Scientist: The target is U6 snRNA-associated Sm-like protein LSm8, from Apicomplexa.

Target sequence: MAPSLEQFIECQVCVVTVDGRVFVGFLKGFDQLTNLVLYSCVERVFQKGAAFEELPLGIYLIRGDNM

Starting binder: ESVKEKAEKYRDKFIDIAEEIDDDDEENYKKKGEELEKLADEMEEELEEYLKKSKKPIIFIGNIKNPKDKYKALALAYANIAVDIILNN

Colleague: Every structure and binding effect discussed here is predicted by computation rather than measured.

Scientist: What happens when the binder's Asp12 goes to Thr, Pro57 to Trp and Ile61 to Ser?

Colleague: That is a large predicted loss, so the starting design remains the parent, the one we build on. Binder Ile61 sits on a strand, against target Val15, Leu36 and Ile62. A small, polar serine probably suits that greasy patch poorly, but the variant has no reliable placement, and any of the changes could be responsible.

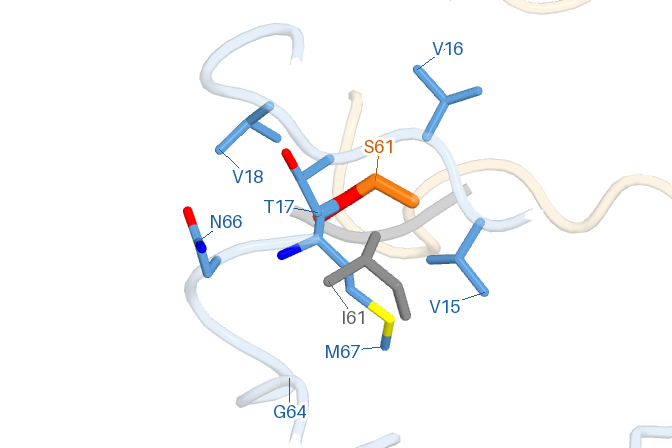
Binder Ile61 to Ser, old side chain gray and new orange, with target residues including Val15, Thr17 and Val18 in blue. In every panel, a dashed line is a polar contact in that particular model; the description keeps to bonds found in a majority of the models.

Scientist: What about Lys56 to Leu, Pro57 to Asp and Asn80 to Lys?

Colleague: It comes out far behind in the prediction and is dropped. The parent's loop residue Pro57 rests on target Phe8 and Val13, while its helical Asn80 hydrogen-bonds to target Arg44. With no trustworthy new pose, I can only infer that aspartate suits the nonpolar surface badly or that lysine repels the arginine.

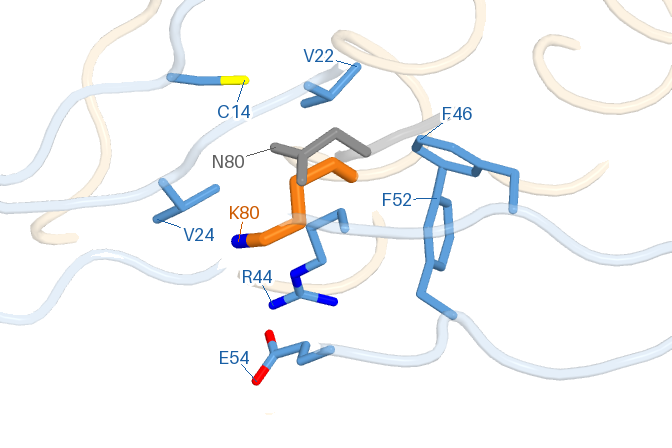
Binder Asn80 to Lys, near target Cys14, Val22 and Arg44.

Scientist: And Ile59 to Leu, Ile61 to Met and Asn63 to Tyr?

Colleague: This step is predicted to diminish binding, so the parent stays. Its two isoleucines make backbone hydrogen bonds along target Cys14, Val16 and Val18, whereas its Asn63 only grazes Val18. Isoleucine's branching favors strands, so the replacements may weaken that pairing, though their contacts are uncertain.

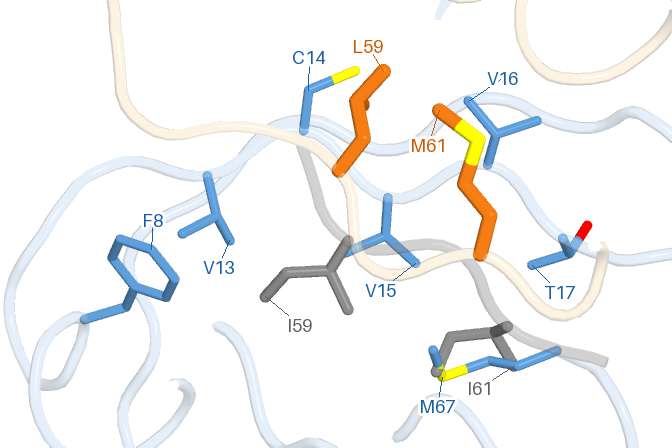
Binder Ile61 to Met and Ile59 to Leu, beside target Val13 through Thr17.

Scientist: How do Asp12 to Arg, Lys56 to Trp and Ile61 to Tyr fare?

Colleague: They give a predicted loss and are discarded. Binder Lys56 originally lies across target Gln12, Val13, Cys14 and Val24, and Ile61 fits against target Thr34 and Leu36. Bulky rings might crowd either site, but the new pose is too doubtful to tell.

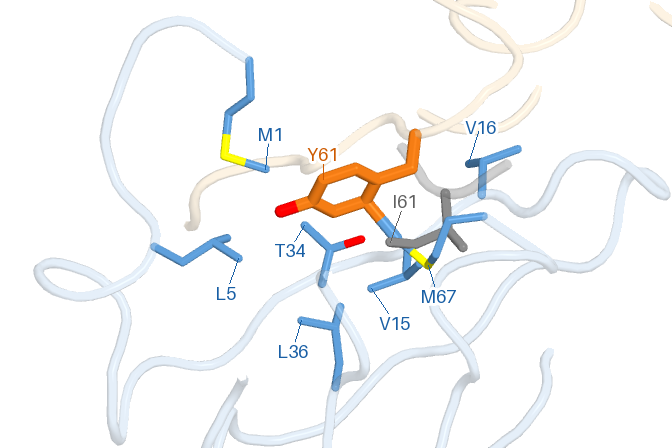
Binder Ile61 to Tyr, with target Leu5, Val15, Thr34 and Leu36.

Scientist: Suppose we change Leu76 to Gln, Val83 to Ile and Leu87 to Ala.

Colleague: That is predicted to destabilize the complex, and we keep the parent. On its third helix, Leu76 covers target Gly20, while Val83 and Leu87 meet target Phe52. Glutamine adds polarity and alanine shortens the reach, possibly eroding this hydrophobic face. No dependable placement emerges.

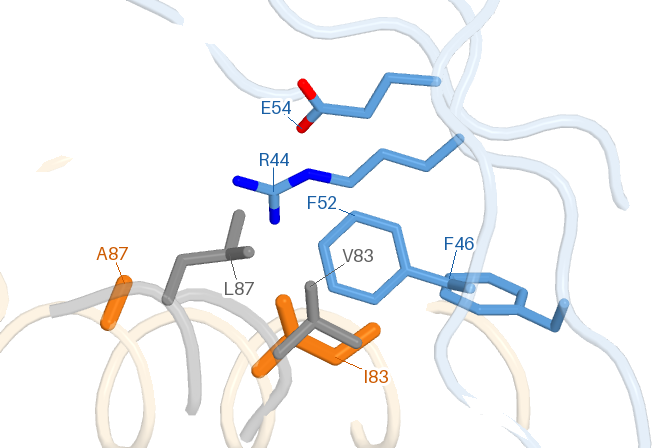
Binder Val83 to Ile and Leu87 to Ala, near target Arg44, Phe46 and Phe52.

Scientist: What of Lys56 to Leu, Pro57 to Thr, Ile59 to Leu and Leu76 to Trp?

Colleague: The predicted loss is large, so none is kept. Binder Pro57 and Ile59 share the target's nonpolar surface around Leu5, Phe8 and Val13. Removing proline may loosen the approach to the strand, and tryptophan may be too bulky over target Gly20, but the variant's position is unresolved.

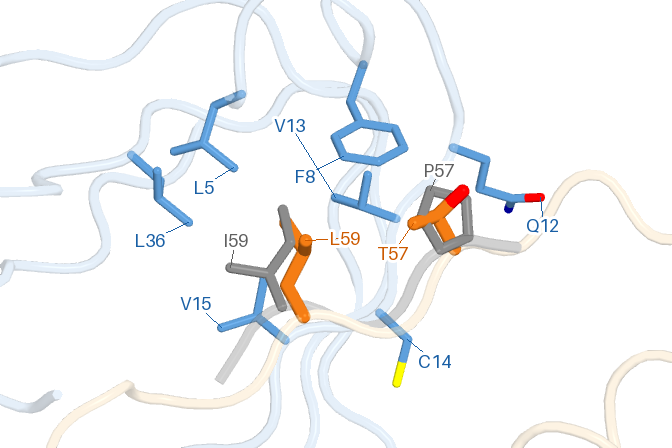
Binder Ile59 to Leu and Pro57 to Thr, with target Leu5, Phe8 and Val13.

Scientist: And Phe60 to Tyr with Ile61 to Leu?

Colleague: The pair comes out behind in the prediction, leaving the parent in place. Binder Phe60 leans on target Val16, and Ile61 fills the patch around target Val15 and Leu36. Adding a hydroxyl and moving a branch are modest changes, and without a reliable pose the contacts don't explain the loss.

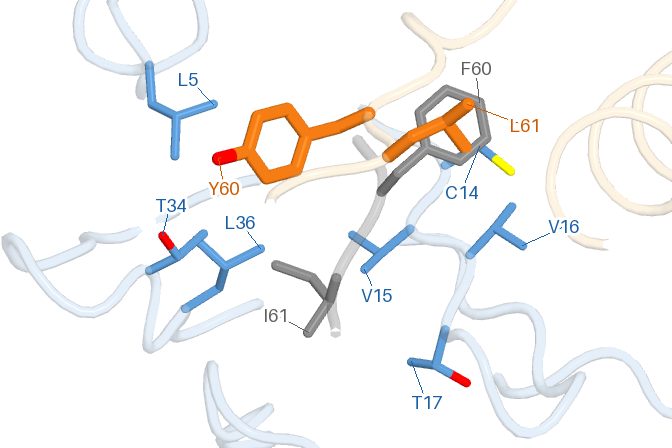
Binder Ile61 to Leu and Phe60 to Tyr, overlaid on the parent's pose, with target Val15, Val16 and Leu36.

Scientist: What do Ala73 to Asn, Asn80 to His and Asp84 to Glu do?

Colleague: They are predicted to diminish binding and are set aside. In the parent's third helix, Ala73 just brushes target Val16, while Asn80 hydrogen-bonds to target Arg44 and Asp84 forms a salt bridge with it. Glutamate keeps the charge, so altered reach might matter, though the new geometry is uncertain.

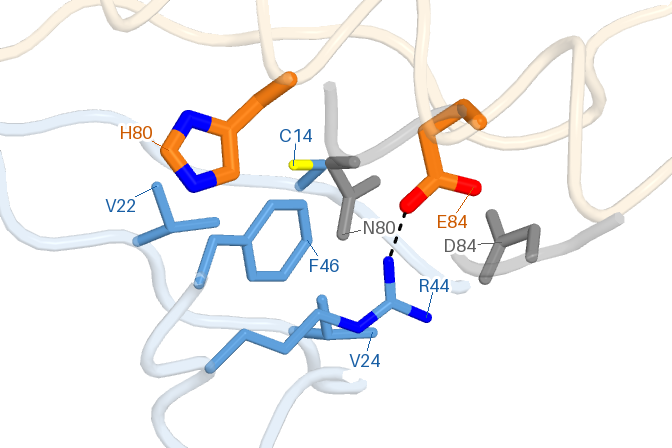
Binder Asn80 to His and Asp84 to Glu, near target Val22, Arg44 and Phe46.

Scientist: How about Ile15 to Trp, Lys56 to Gln and Pro57 to Ile?

Colleague: A predicted loss, so the parent stands. Its Ile15, on the first helix, touches target Phe46, and its Pro57 makes a backbone hydrogen bond with target Cys14. Crowding at the former or a looser loop at the latter is plausible, but there is no firm pose to check.

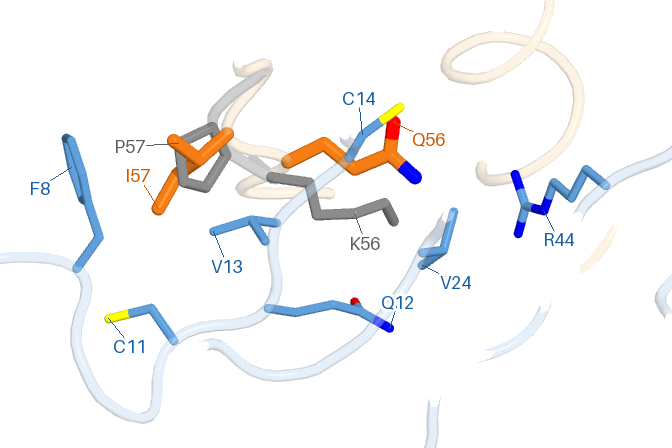
Binder Pro57 to Ile and Lys56 to Gln, with target Phe8, Gln12, Val13 and Cys14.

Scientist: And Lys6 to Ile, Ile64 to Phe and Asn80 to Ser?

Colleague: This step is predicted to stabilize the complex and becomes the parent. In the binder's loop, Phe64 keeps the contact with target Val18 and adds Thr17. Ser80 gives up target Cys14 and Val22, but touches Phe46 and adds a backbone hydrogen bond to Arg44. Binder position 6 makes no lasting contact either way. The pose also shifts, drawing binder Lys56 off the target. The smaller serine may let the helix settle differently, but no change is isolated.

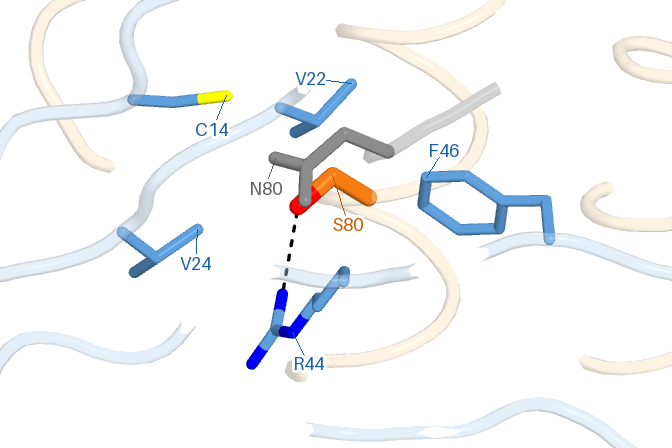
Binder Asn80 to Ser, near target Cys14, Val22, Arg44 and Phe46.

Scientist: What follows from Lys56 to Ile and Ile61 to Leu?

Colleague: A predicted gain, and both carry forward. Binder position 56 has no stable contact before or after, and position 61, in this shifted pose, rests on target Val16 with either side chain. Binder Ile59 picks up target Cys14, which explains little. Leu61 was earlier part of a losing pair, so context may matter.

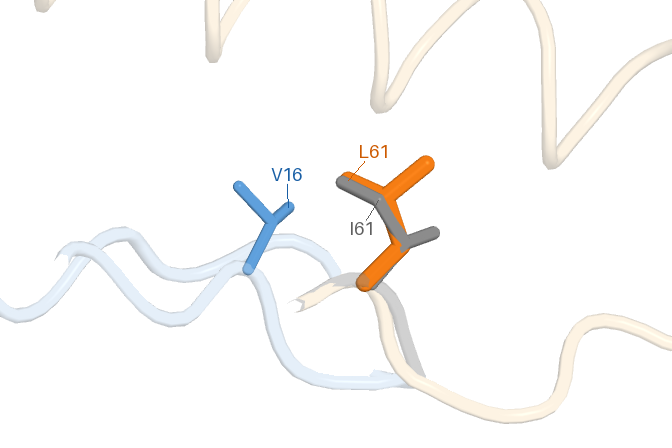
Binder Ile61 to Leu, beside target Val16.

Scientist: What about Ile21 to Leu, Phe60 to Tyr, Leu74 to Met and Ile85 to Val?

Colleague: It comes out ahead in the prediction and is the new parent. Of these positions, only 60 steadily touches the target. In the shifted pose, binder Phe60 lies against target Leu5, Phe8, Val13 and Val15. Tyr60 instead rests on target Val16, binder Ile59 takes over the backbone pairing with Cys14 and Val16, and binder Ile56 meets target Gln12 through Cys14. The hydroxyl may disfavor the greasy site and restore the original strand alignment, though the other changes could contribute.

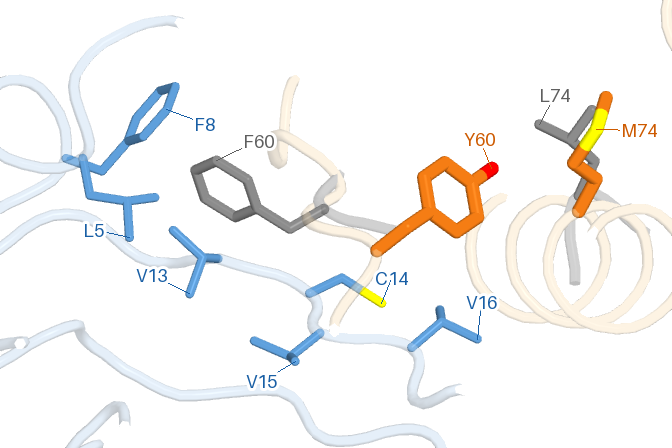
Binder Phe60 to Tyr and Leu74 to Met, with target Leu5, Phe8 and Val13 through Val16.

Scientist: Suppose Ile15 goes to Leu, Leu61 to Lys and Ala77 to Lys.

Colleague: That is predicted to destabilize the complex greatly, and is dropped. Binder positions 15 and 77 keep their contacts. Lys61 retains the backbone pairing and hydrogen-bonds to target Thr34, but loses leucine's packing against target Val15, Leu36 and Ile62. The new polar bonds probably cannot repay the cost of putting a charge in a hydrophobic patch.

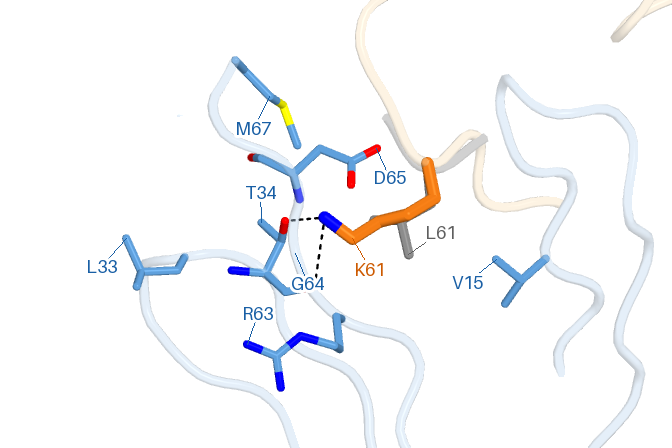
Binder Leu61 to Lys, near target Val15, Thr34 and Gly64.

Scientist: And Ile15 to Met, Leu61 to Trp and Ser80 to Gln?

Colleague: A large predicted loss, so the parent stays. Binder Met15 still meets target Phe46, and Trp61 keeps much of leucine's packing, trading target Ile62 for Leu5. Gln80 packs broadly but loses serine's hydrogen bonds to target Arg44, and binder Val83 loses that arginine too. A weaker hold there, or strain from the large ring, may be the cause.

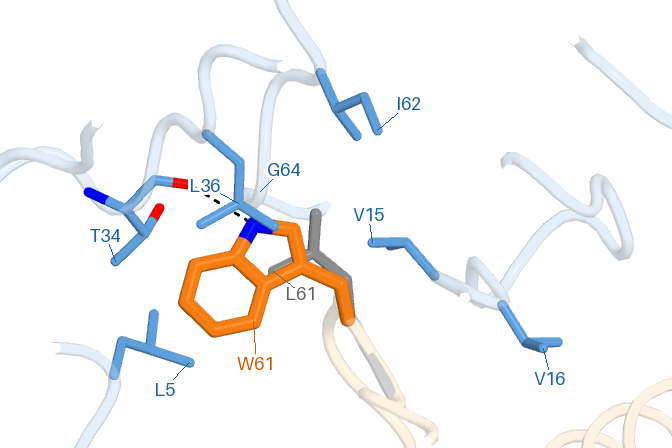
Binder Leu61 to Trp, with target Leu5, Val15, Thr34 and Leu36.

Scientist: How do Arg11 to Met, Ile58 to Trp and Ala79 to Phe fare?

Colleague: They fall far behind in the prediction and are not kept. Binder Met11 gains packing on target Phe52, and position 79 stays on target Phe46. Where binder Ile58 touches target Cys14, Trp58 spreads over Pro3, Leu5, Phe8 and Val13, displacing binder Ile59 and shifting the backbone pairing. The ring may gain its own contacts at the expense of the strand's overall fit.

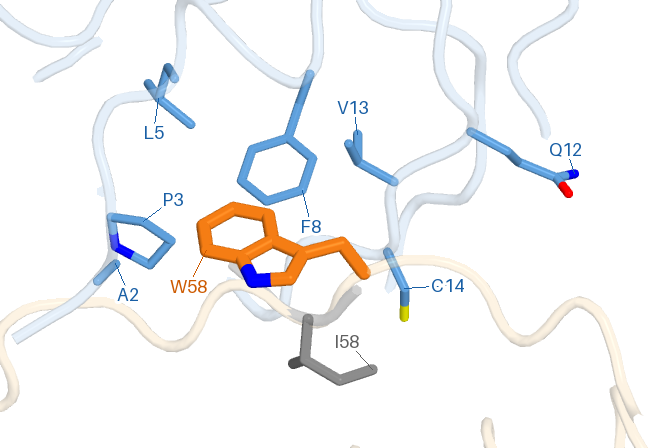
Binder Ile58 to Trp, with target Pro3, Leu5, Phe8 and Val13.

Scientist: What of Ile15 to Tyr, Leu76 to Met, Ala79 to Trp and Asp84 to Lys?

Colleague: They are predicted to diminish binding sharply, so we keep the parent. Its Ile15 and Ala79 both touch target Phe46, where two big rings might collide. Lys84 also replaces the salt-bridge partner of target Arg44 with a like charge. Both are inferences, since the variant cannot be placed reliably.

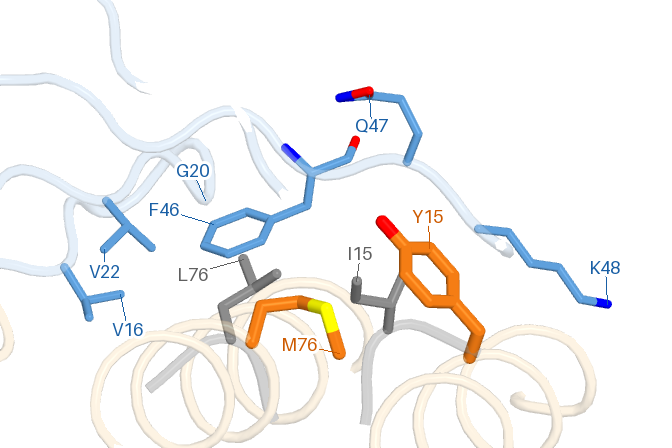
Binder Ile15 to Tyr and Leu76 to Met, near target Gly20, Val22 and Phe46.

Scientist: And Arg11 to Leu, Asn63 to Asp and Asp84 to Asn?

Colleague: This step is predicted to boost binding and becomes the parent. Binder Arg11 only skims target Phe52, whereas Leu11 nestles against Phe46 and Ala50. Nearby, binder Asp12 gains a hydrogen bond to the backbone of target Gly49, and binder Glu19 a salt bridge with target Lys48. Asn84 trades the salt bridge with target Arg44 for a hydrogen bond, and position 63 stays marginal. A better-seated first helix may explain the gain.

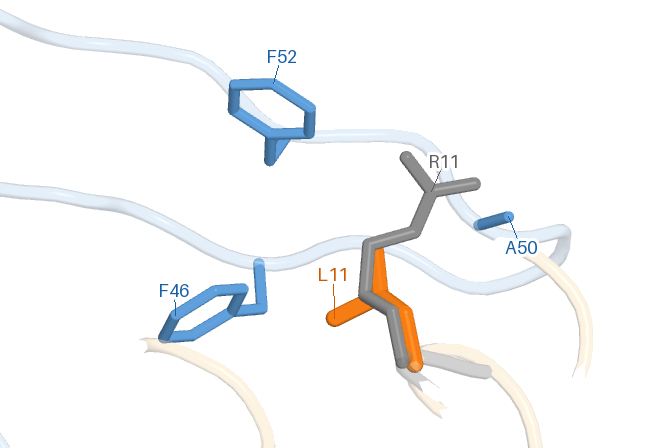
Binder Arg11 to Leu, with target Phe46, Ala50 and Phe52.

Scientist: What about Leu76 to Ile and Val83 to Ile?

Colleague: The predicted loss is large, and neither is kept. Binder Ile76 leaves target Gly20 and adds Val22, Arg44 and Phe52, while Ile83 keeps target Phe52 but loses Arg44. The first helix's contacts rearrange too, breaking binder Glu19's salt bridge with target Lys48. Altered branching and bulk may disturb how both helices sit.

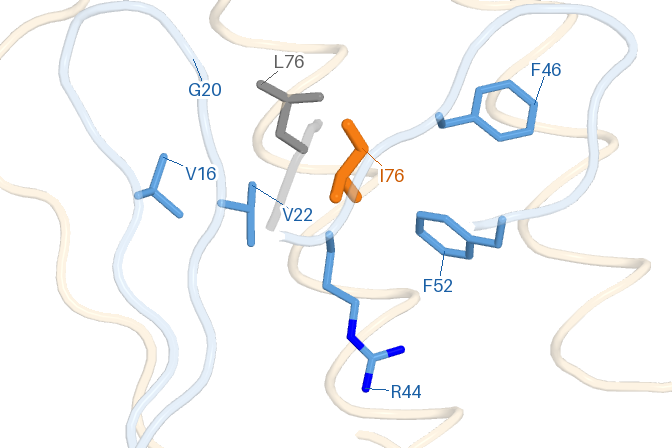
Binder Leu76 to Ile, near target Gly20, Val22, Arg44 and Phe46.

Scientist: And Ile56 to Tyr, Ile58 to Phe, Ile59 to Arg and Phe64 to Trp?

Colleague: They are predicted to destabilize the complex severely, so the parent stands. The pose shifts: binder Tyr56 loses its hold, Phe58 stays on target Cys14, and Trp64 moves from target Val18 to Met67. Arg59 abandons target Leu5, Val13 and Val15 for Phe8, and backbone pairing with target Val16 is lost. A charge at this hydrophobic position plausibly unseats the strand.

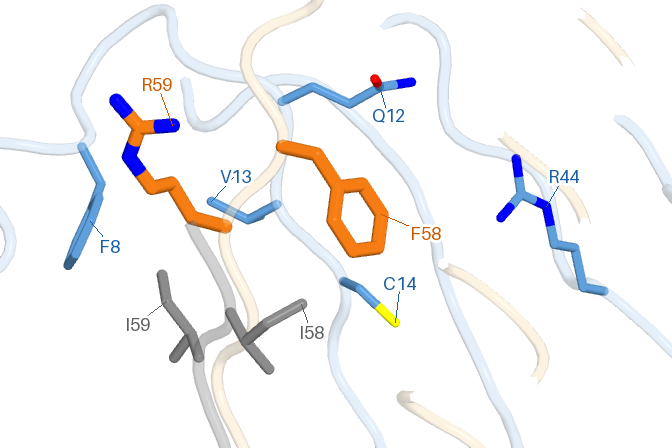
Binder Ile59 to Arg and Ile58 to Phe, with the parent overlaid on the new pose, beside target Phe8, Val13 and Cys14.

Scientist: Which design is best overall?

Colleague: The current parent, which is far ahead of the start in the prediction and has a confidently modelled interface. It carries Ile6, Leu11, Leu21, Ile56, Tyr60, Leu61, Asp63, Phe64, Met74, Ser80, Asn84 and Val85.

Its sequence: ESVKEIAEKYLDKFIDIAEELDDDDEENYKKKGEELEKLADEMEEELEEYLKKSKIPIIYLGDFKNPKDKYKAMALAYASIAVNVILNN

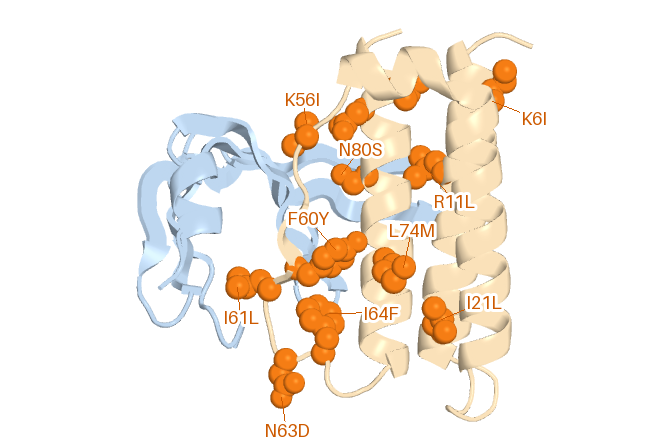
The whole final complex, target pale blue and binder pale orange, with side chains that differ from the start as orange spheres.

Scientist: So what does this target want from a binder?

Colleague: The predictions favor a strand paired with the backbone of target Cys14, Val16 and Val18. Binder Pro57 leads into it, and medium-sized aliphatic residues, Ile59 and Leu61, cover the hydrophobic surface around target Val13, Val15 and Leu36. Aromatics fit at binder positions 60 and 64, against target Val16 and Val18.

They also favor nonpolar helix faces around target Phe46 and Phe52, supplied by binder Leu11, Ile15, Leu76, Ala79, Val83 and Leu87. Target Arg44 suits compact hydrogen-bonding partners such as binder Ser80 and Asn84, and target Lys48 an acid such as binder Glu19.

They disfavor designs with charges at binder positions 59 or 61, large rings at 15, 58, 61 or 79, lysine beside target Arg44, or a replacement for Pro57. Since every step combines changes, these preferences for single positions remain inferences.